# Interface edits in a minibinder against a hydrogenase maturation protease

The target is a hydrogenase maturation protease from Cytophagales.

Target sequence: MNTLKTNKTLMIGIGNYGRSDDALGWKFIDTFVSHDDLFDFEYRYQLQIEDADLISQYDHVIFVDASREQYRNGFSFHVCEPSPSSSFTTHELKPEMVLWLTWDLFGKKPKAHTMAISGKQWKLQHGLSRKAQENFNKAVTYFIAYINKLEHVPVS

Starting binder sequence: MFTLEELEELIDRLAFEIRKLQKRLPRIKRLLRKLRNGPDTDSFDKDELIQRLRKAYALKQALLERYIEYREELEDLIRERRRQQ

Modelled complex:
């Protein structure tokens, strides 16, 4: 059983500190854990089917993960739509599939976003590549502005 | 380069995830047996539920295998680190 739910929004960092730029998702969560008045936080190596149950308890979920795609500004913060056609294989569960399961199993459709941060190195190594660190800093700057907008908007 | 402390922390976090998977996999297998041996019901599609549980089992089993392999990689690094000292 996860910790007691205290906020309407959940942030899930997907990653691995021991795999170079795959640490991006977890390090992003580390950076924002002090905002526990706005977000609940979870760390995952990979999403699992049980995360659909957890996600069903929230109004909004933000997935944070490293991406092999090289985004123009080093990251993308975008709406995540449920999709049963995304990979449901033995390799991994994608956020879109977990959102679909949240609807299928629990009848819930939380809003969702993905913060995808471009990475380049995935080897068994501690620390981010220089490029991933640059991308991370840009994503953090963007998300601080995002938080400020949330604080100045009436509670929905 | 990892320090020995960093490697131990990675192994401890990974061991926790491995234990969770090892605990959950038998529960899924037991549920599959109950569904196969039990009566059909009109309240849900039993065959579709069985198919979903088989996929969940396969995903978790593959994940467990990947985590065990990752633990071996970390243990190899610990052994290598100790030979260099």
């Amino acid at each position: 059983m996860n910790t007691l739910k205290t906020n309407k929004t959940l942030m899930i960092g997907i990653g691995n500190y021991g795999r170079s730029d795959d640490a991006l998702g977890w390090k992003f969560i580390d950076t924002f854990v002090s905002h526990d008045d706005l977000f609940d936080f979870e760390y995952r190596y990979q999403l699992q089917i049980e995360d659909a149950d957890l996600i069903s308890q929230y109004d909004h979920v933000i997935f944070v993960d490293a991406s092999r795609e090289q985004y123009r500004n080093g990251f993308s913060f975008h709406v995540c739509e449920p999709s049963p056609s995304s990979s449901f294989t033995t390799h991994e569960l994608k956020p879109e599939m977990v959102l679909w399961l949240t609807w299928d199993l629990f009848g819930k459709k939380p809003k969702a976003h993905t913060m995808a941060i471009s990475g380049k190195q995935w080897k068994l190594q501690h620390g981010l590549s220089r490029k991933a660190q640059e991308n991370f800093n840009k994503a953090v700057t963007y998300f601080i502005a995002y938080i400020n907008k949330l604080e100045h908007v009436p509670v929905s | 380069m990892f320090t020995l402390e960093e490697l131990e922390e990675l192994i401890d976090r990974l061991a926790f995830e491995i234990r969770k998977l090892q605990k959950r996999l038998p529960r899924i297998k037991r549920l599959l047996r109950k569904l196969r041996n039990g009566p059909d019901t009109d309240s849900f599609d039993k065959d579709e539920l069985i198919q979903r549980l088989r996929k969940a089992y396969a995903l978790k089993q593959a994940l467990l295998e990947r985590y065990i392999e990752y633990r071996e990689e970390l243990e190899d690094l610990i052994r290598e680190r100790r030979r260099q000292q």

All structures and effects reported here are computed rather than measured.

## 1. Candidate L77Y

The L77Y variant's predicted engagement with the target fades. In the starting design, L77 on the binder's second helix rests against target L124. With the larger, more polar tyrosine, the complex cannot be modelled reliably, so the cause is unclear. The starting design remains the incumbent.

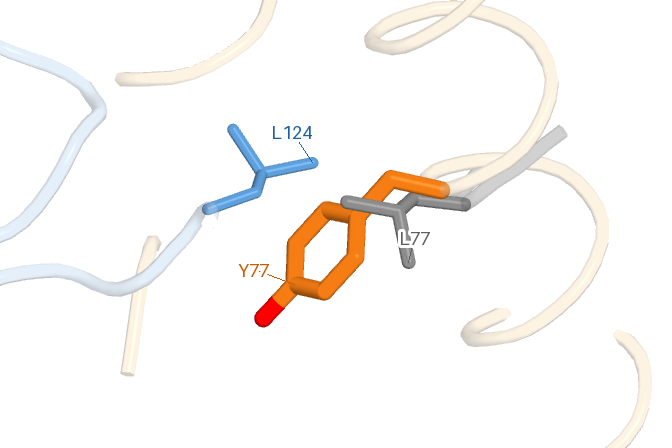
L77Y beside target L124, with the old side chain gray, the new one orange and target residues blue. In every panel, a dashed line is a polar contact in that particular model; a bond that most other predictions lack is treated as absent in the text.

## 2. Candidate A58I with R66A

This variant's predicted affinity decreases. Both edits lie in the second helix, where A58 only grazes target T90, while R66 hydrogen-bonds to target Q46 and the backbone of T90 and H91. Alanine cannot make those bonds, but the variant's placement is uncertain and the added bulk at 58 could also be responsible. Neither edit is kept.

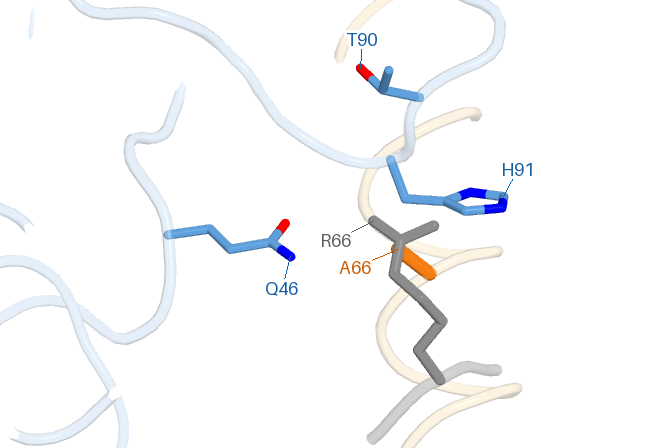
R66A with target Q46, T90 and H91.

## 3. Candidate L59F

For L59F, the predicted result is a gain in binding over the incumbent. Leucine at this second-helix position lies against target F88, T90 and L93. Phenylalanine retains L93 and reaches Q46, Q48 and E92, suggesting that a broad ring fills the space between these target loops better. Binder L14 and R24 also settle against target Y45 and E50, respectively, although binder R66 loses its hydrogen bond to Q46. This candidate becomes the incumbent.

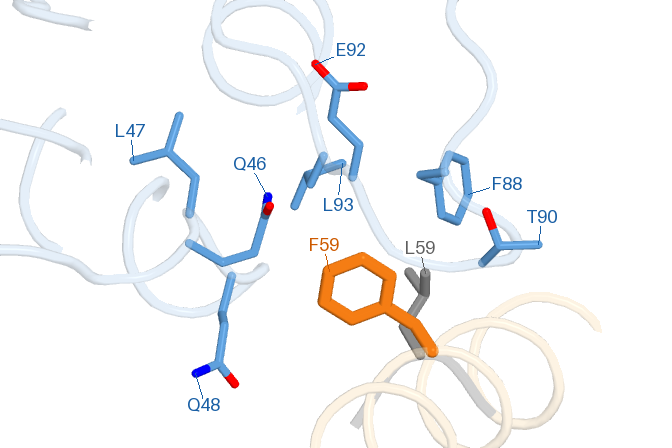
L59F among target Q46, Q48, F88, T90, E92 and L93.

## 4. Candidate Y70W

For Y70W, predicted affinity falls sharply relative to the incumbent. Y70, in the second helix, hydrogen-bonds to target N16 and nestles against N16, R19 and L124. Tryptophan is bulkier and lacks the hydroxyl, so it may fit neither the space nor the polar partner, though no dependable bound structure confirms this. Y70 stays.

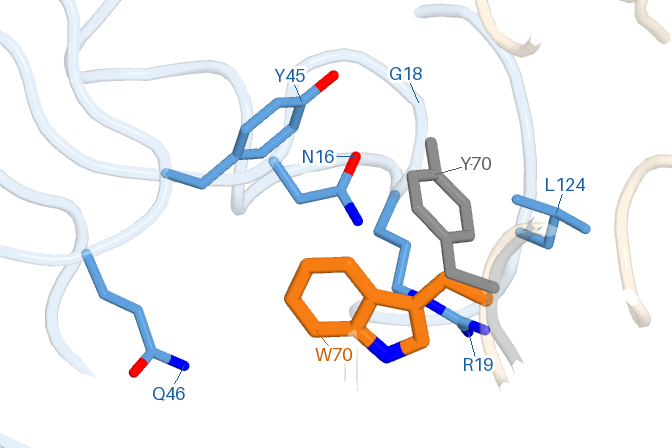
Y70W near target N16, R19 and L124.

## 5. Candidate E6N

The E6N variant is predicted to bind less tightly than the incumbent. E6, in the first helix, leans on target H126, whereas asparagine hardly reaches it. The shorter side chain probably costs this contact, and the missing negative charge may also matter beside a histidine. The edit is dropped.

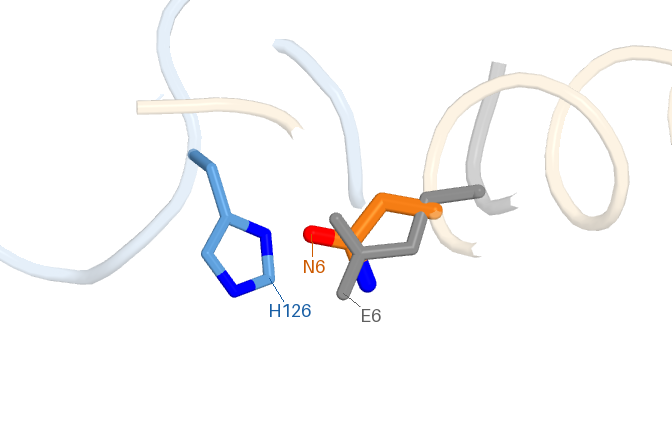
E6N beside target H126.

## 6. Candidate K60Y

For K60Y, the computed affinity holds steady. K60, in the second helix, forms a hydrogen bond with target Q48 and a salt bridge with E50. Tyrosine instead lies along Q48, I49 and E50, hydrogen-bonding to E50 and the I49 backbone. Binder R24 and R66 gain hydrogen bonds to target Q48 and Q46, respectively, while binder L63 loses touch with Q46. The exchanges appear to balance, and the incumbent keeps K60.

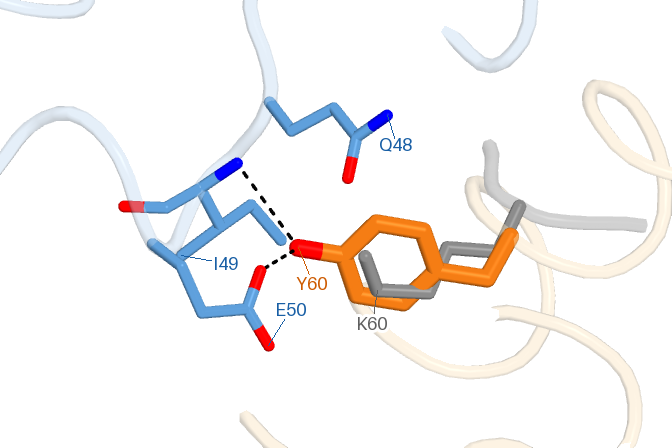
K60Y with target Q48, I49 and E50.

## 7. Candidate L63M

The L63M variant's predicted engagement with the target remains steady. Methionine covers target Q46 and Q48 from the second helix just as leucine does, consistent with their similar size and nonpolar character. Packing is lost between binder R24 and target E50 and between binder F59 and target Q46, with little apparent cost. L63 is retained.

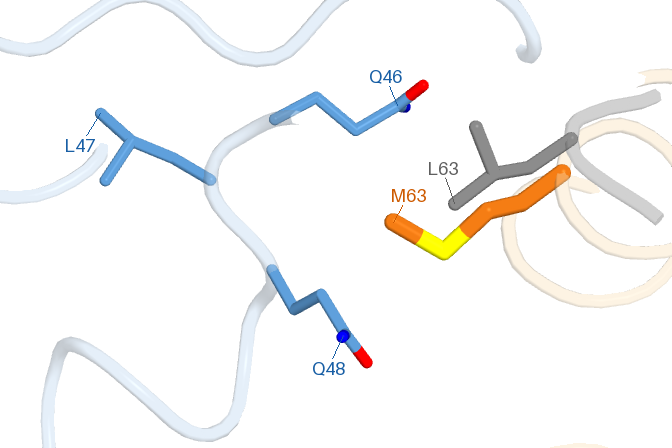
L63M with target Q46, L47 and Q48.

## 8. Candidate L77Y, with F59 present

When L77Y is made in the current incumbent, predicted affinity is maintained. Tyrosine sits against target L124, as leucine does. The same edit fared worse in the starting design, so F59 may anchor the complex well enough to accommodate it. The edit is not carried forward.

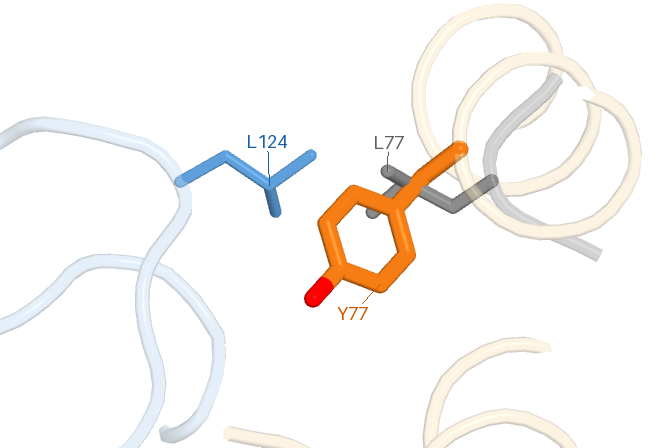
L77Y beside target L124.

## 9. Candidate F59I

For F59I, the predicted result is a large loss of binding relative to the incumbent. F59 spans target Q46, Q48, E92 and L93, while the isoleucine variant has no reliable placement. Isoleucine is also hydrophobic, but it is shorter and branches near the backbone, suggesting that this site depends on shape and reach. F59 stays.

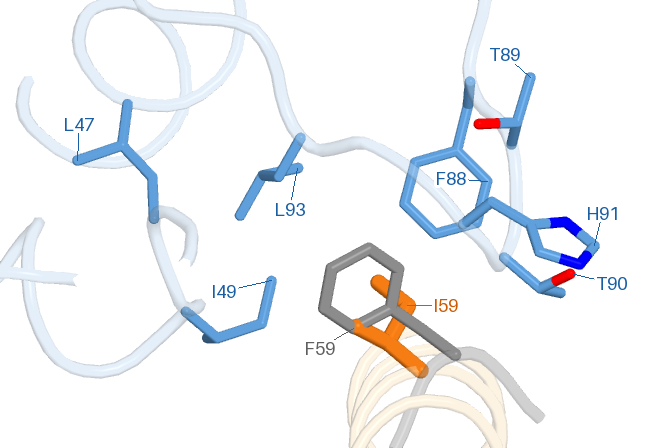
F59I near target L47, F88, T90 and L93.

## 10. Candidate L10Q with R52K

For this variant, predicted affinity drops steeply. L10, in the first helix, covers target Y17 and G18, and R52, in the second, forms a salt bridge with target D104. Glutamine makes a nonpolar contact position polar, while lysine keeps the charge but shortens the reach. The bound arrangement is uncertain and the two effects cannot be separated. Both edits are discarded.

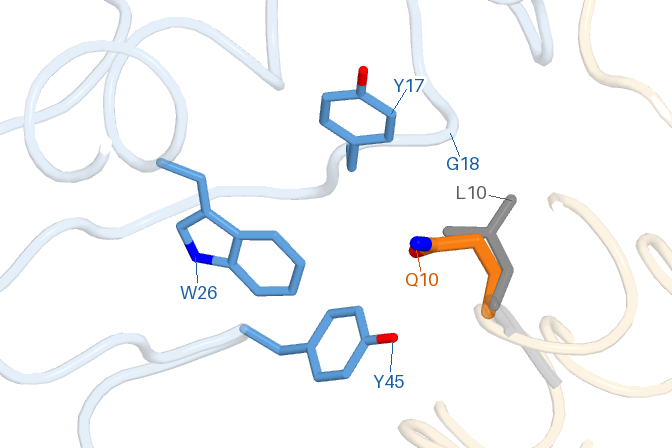
L10Q near target Y17, G18, W26 and Y45.

## 11. Candidate F2I

The F2I variant is expected to bind much less tightly than the incumbent. F2, in the binder's N-terminal loop, lies against target G18, L124, Q125 and H126. A flat ring can approach a glycine backbone closely while covering neighboring residues, which isoleucine probably cannot match. The variant gives no trustworthy complex, and F2 is retained.

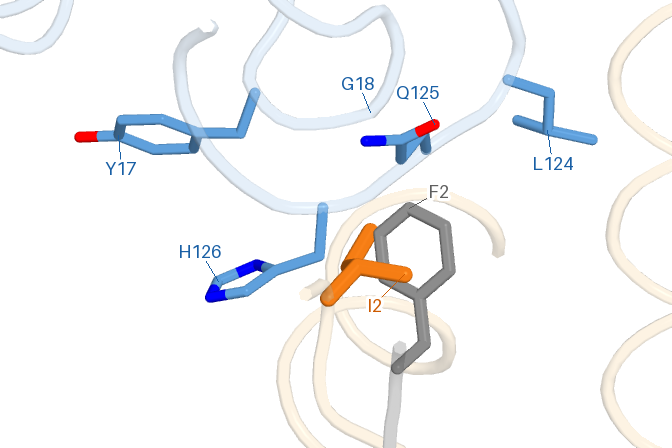
F2I laid onto the earlier design's pose, with target G18, L124, Q125 and H126.

## 12. Candidate L74V

For L74V, the computed affinity declines markedly. L74, in the second helix, only brushes target L124, and the valine variant cannot be placed with confidence. So light a contact does not explain the loss. Valine is smaller and less suited to helices, so it might disturb the binder's own structure. L74 stays.

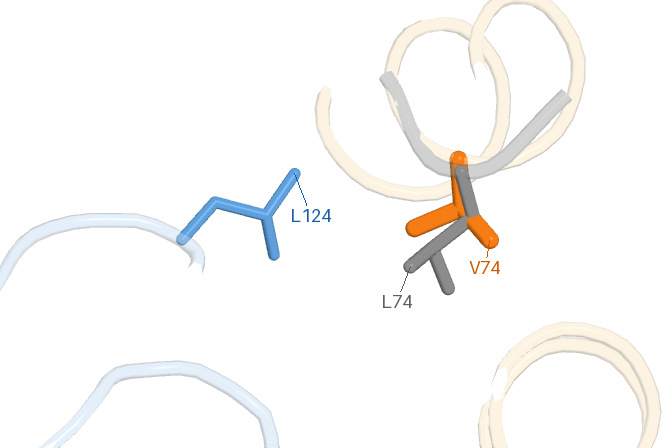
L74V near target L124.

## 13. Candidate Y70Q with E73Y

This variant's predicted engagement with the target weakens greatly. The edits remove both the ring that binder Y70 sets against target N16, R19 and L124 and the charge that binder E73, a helical turn away, pairs with R19. Either could matter, and the variant's position on the target is unresolved. Neither edit is kept.

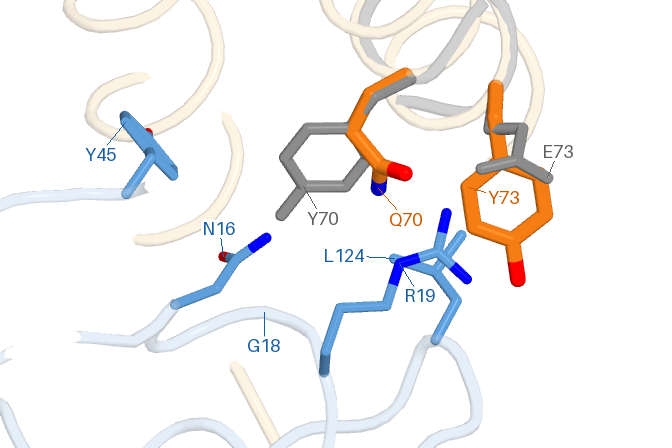
Y70Q and E73Y laid onto the earlier design's pose, with target N16, R19 and L124.

## 14. Candidate A62N

The A62N variant's predicted affinity increases. A62, in the second helix, skims target T90 and H91, and asparagine makes only faint contact with H91. A small polar side chain may suit this polar loop, but the contacts do not account for the gain. This candidate becomes the incumbent.

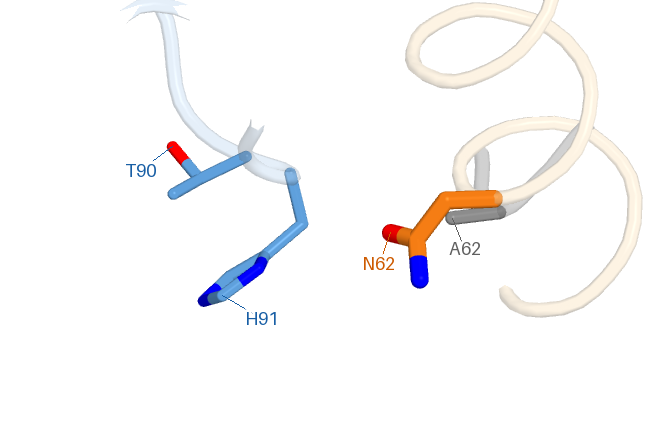
A62N beside target T90 and H91.

## 15. Candidate F44E with L77A

For this variant, the predicted result is a large gain in binding over the incumbent. Position 44, in the second helix, has no consistent target contact as either phenylalanine or glutamate, and shortening L77 to alanine leaves only a light touch on target L124. The contacts offer no explanation. An effect on the binder's own fold is possible, but neither edit can be credited alone. Both enter the new incumbent.

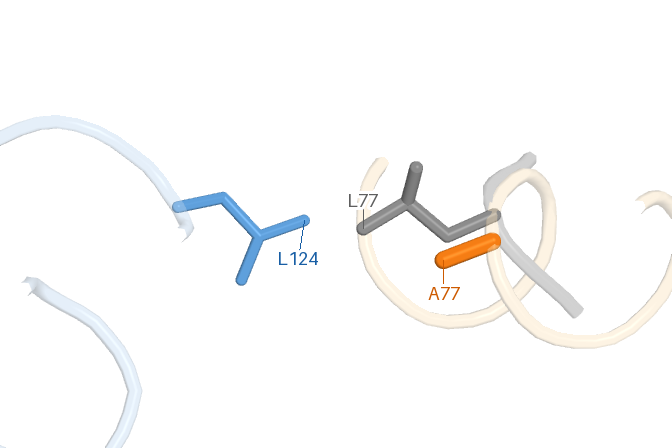
L77A beside target L124.

## 16. Candidate R13S

For R13S, predicted affinity falls relative to the incumbent. R13 extends from the first helix across target W26 and Y45. Serine forms a hydrogen bond to Y45 but gives up that packing, which suggests that covering these aromatic residues is worth more than the new bond. R13 stays.

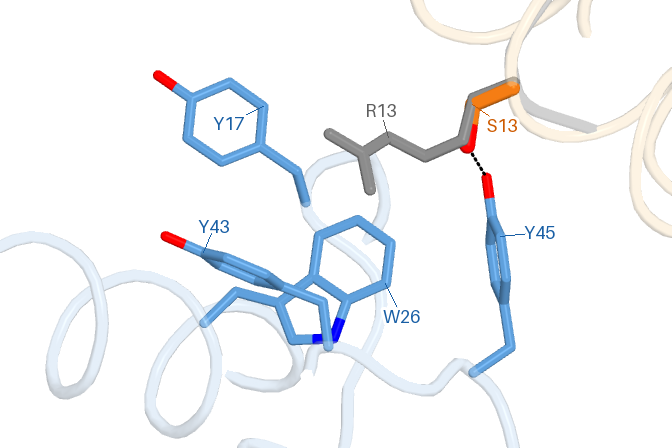
R13S with target W26 and Y45.

## 17. Candidate F59K

The F59K variant is predicted to bind far less tightly than the incumbent. By now F59 contacts target Q46, Q48, F88, T90, E92 and L93, whereas lysine only grazes T90 and H91. Binder N62, which has come to rest on T90, shifts to H91. A slender, charged side chain seems a poor substitute for the ring in this partly hydrophobic site. The edit is dropped.

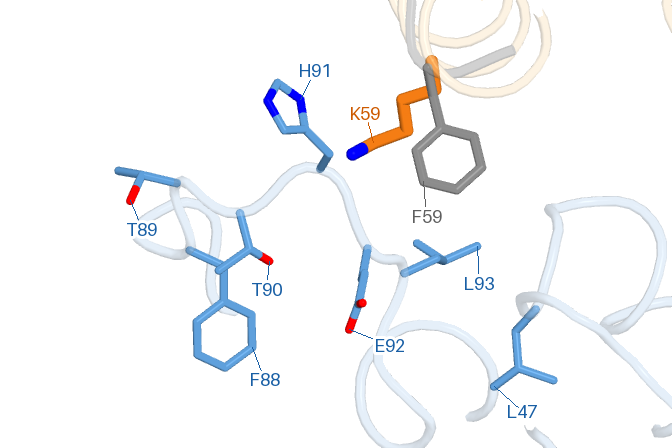
F59K among target F88, T90, H91, E92 and L93.

## Final design

The best design is candidate 15, which carries F44E, L59F, A62N and L77A. Its interface is modelled with confidence, and its predicted binding is far better than that of the starting design.

Final binder sequence: MFTLEELEELIDRLAFEIRKLQKRLPRIKRLLRKLRNGPDTDSEDKDELIQRLRKAYAFKQNLLERYIEYREELEDAIRERRRQQ

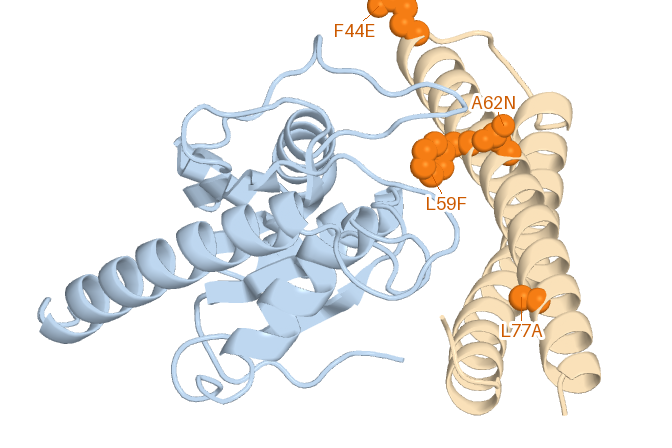
The final complex, with the target pale blue, the binder pale orange and side chains that differ from the start as orange spheres.

## What the predictions favor

The predictions favor aromatic side chains at three binder positions. Phenylalanine at 59 bridges the target's Q46–Q48 and F88–L93 loops, outperforming leucine, isoleucine and lysine. Phenylalanine at 2 covers target G18 and L124–H126. Tyrosine at 70 combines packing with a hydrogen bond to target N16.

Around these, they favor long side chains at binder 6 and 13, with glutamate reaching target H126 and arginine covering W26 and Y45. Lysine or tyrosine serves at binder 60 beside target Q48 and E50, and leucine or methionine at 63. Binder L10 and the salt bridges from binder R52 and E73 to target D104 and R19 are prudent to keep, although they were changed only in paired edits. Binder L14, E17 and Y67 against target Y45, R24 against E50 and K55 against F88 also contribute contacts but are untested.

Away from the main contacts, the predictions favor asparagine at binder 62 and the combination of E44 and A77, for reasons that remain unclear. They disfavor shortening residues 6 or 13, enlarging Y70 to tryptophan, burdening position 59 with lysine's charge in place of the ring, and substituting a β-branched residue at 2, 59 or even the lightly contacting position 74.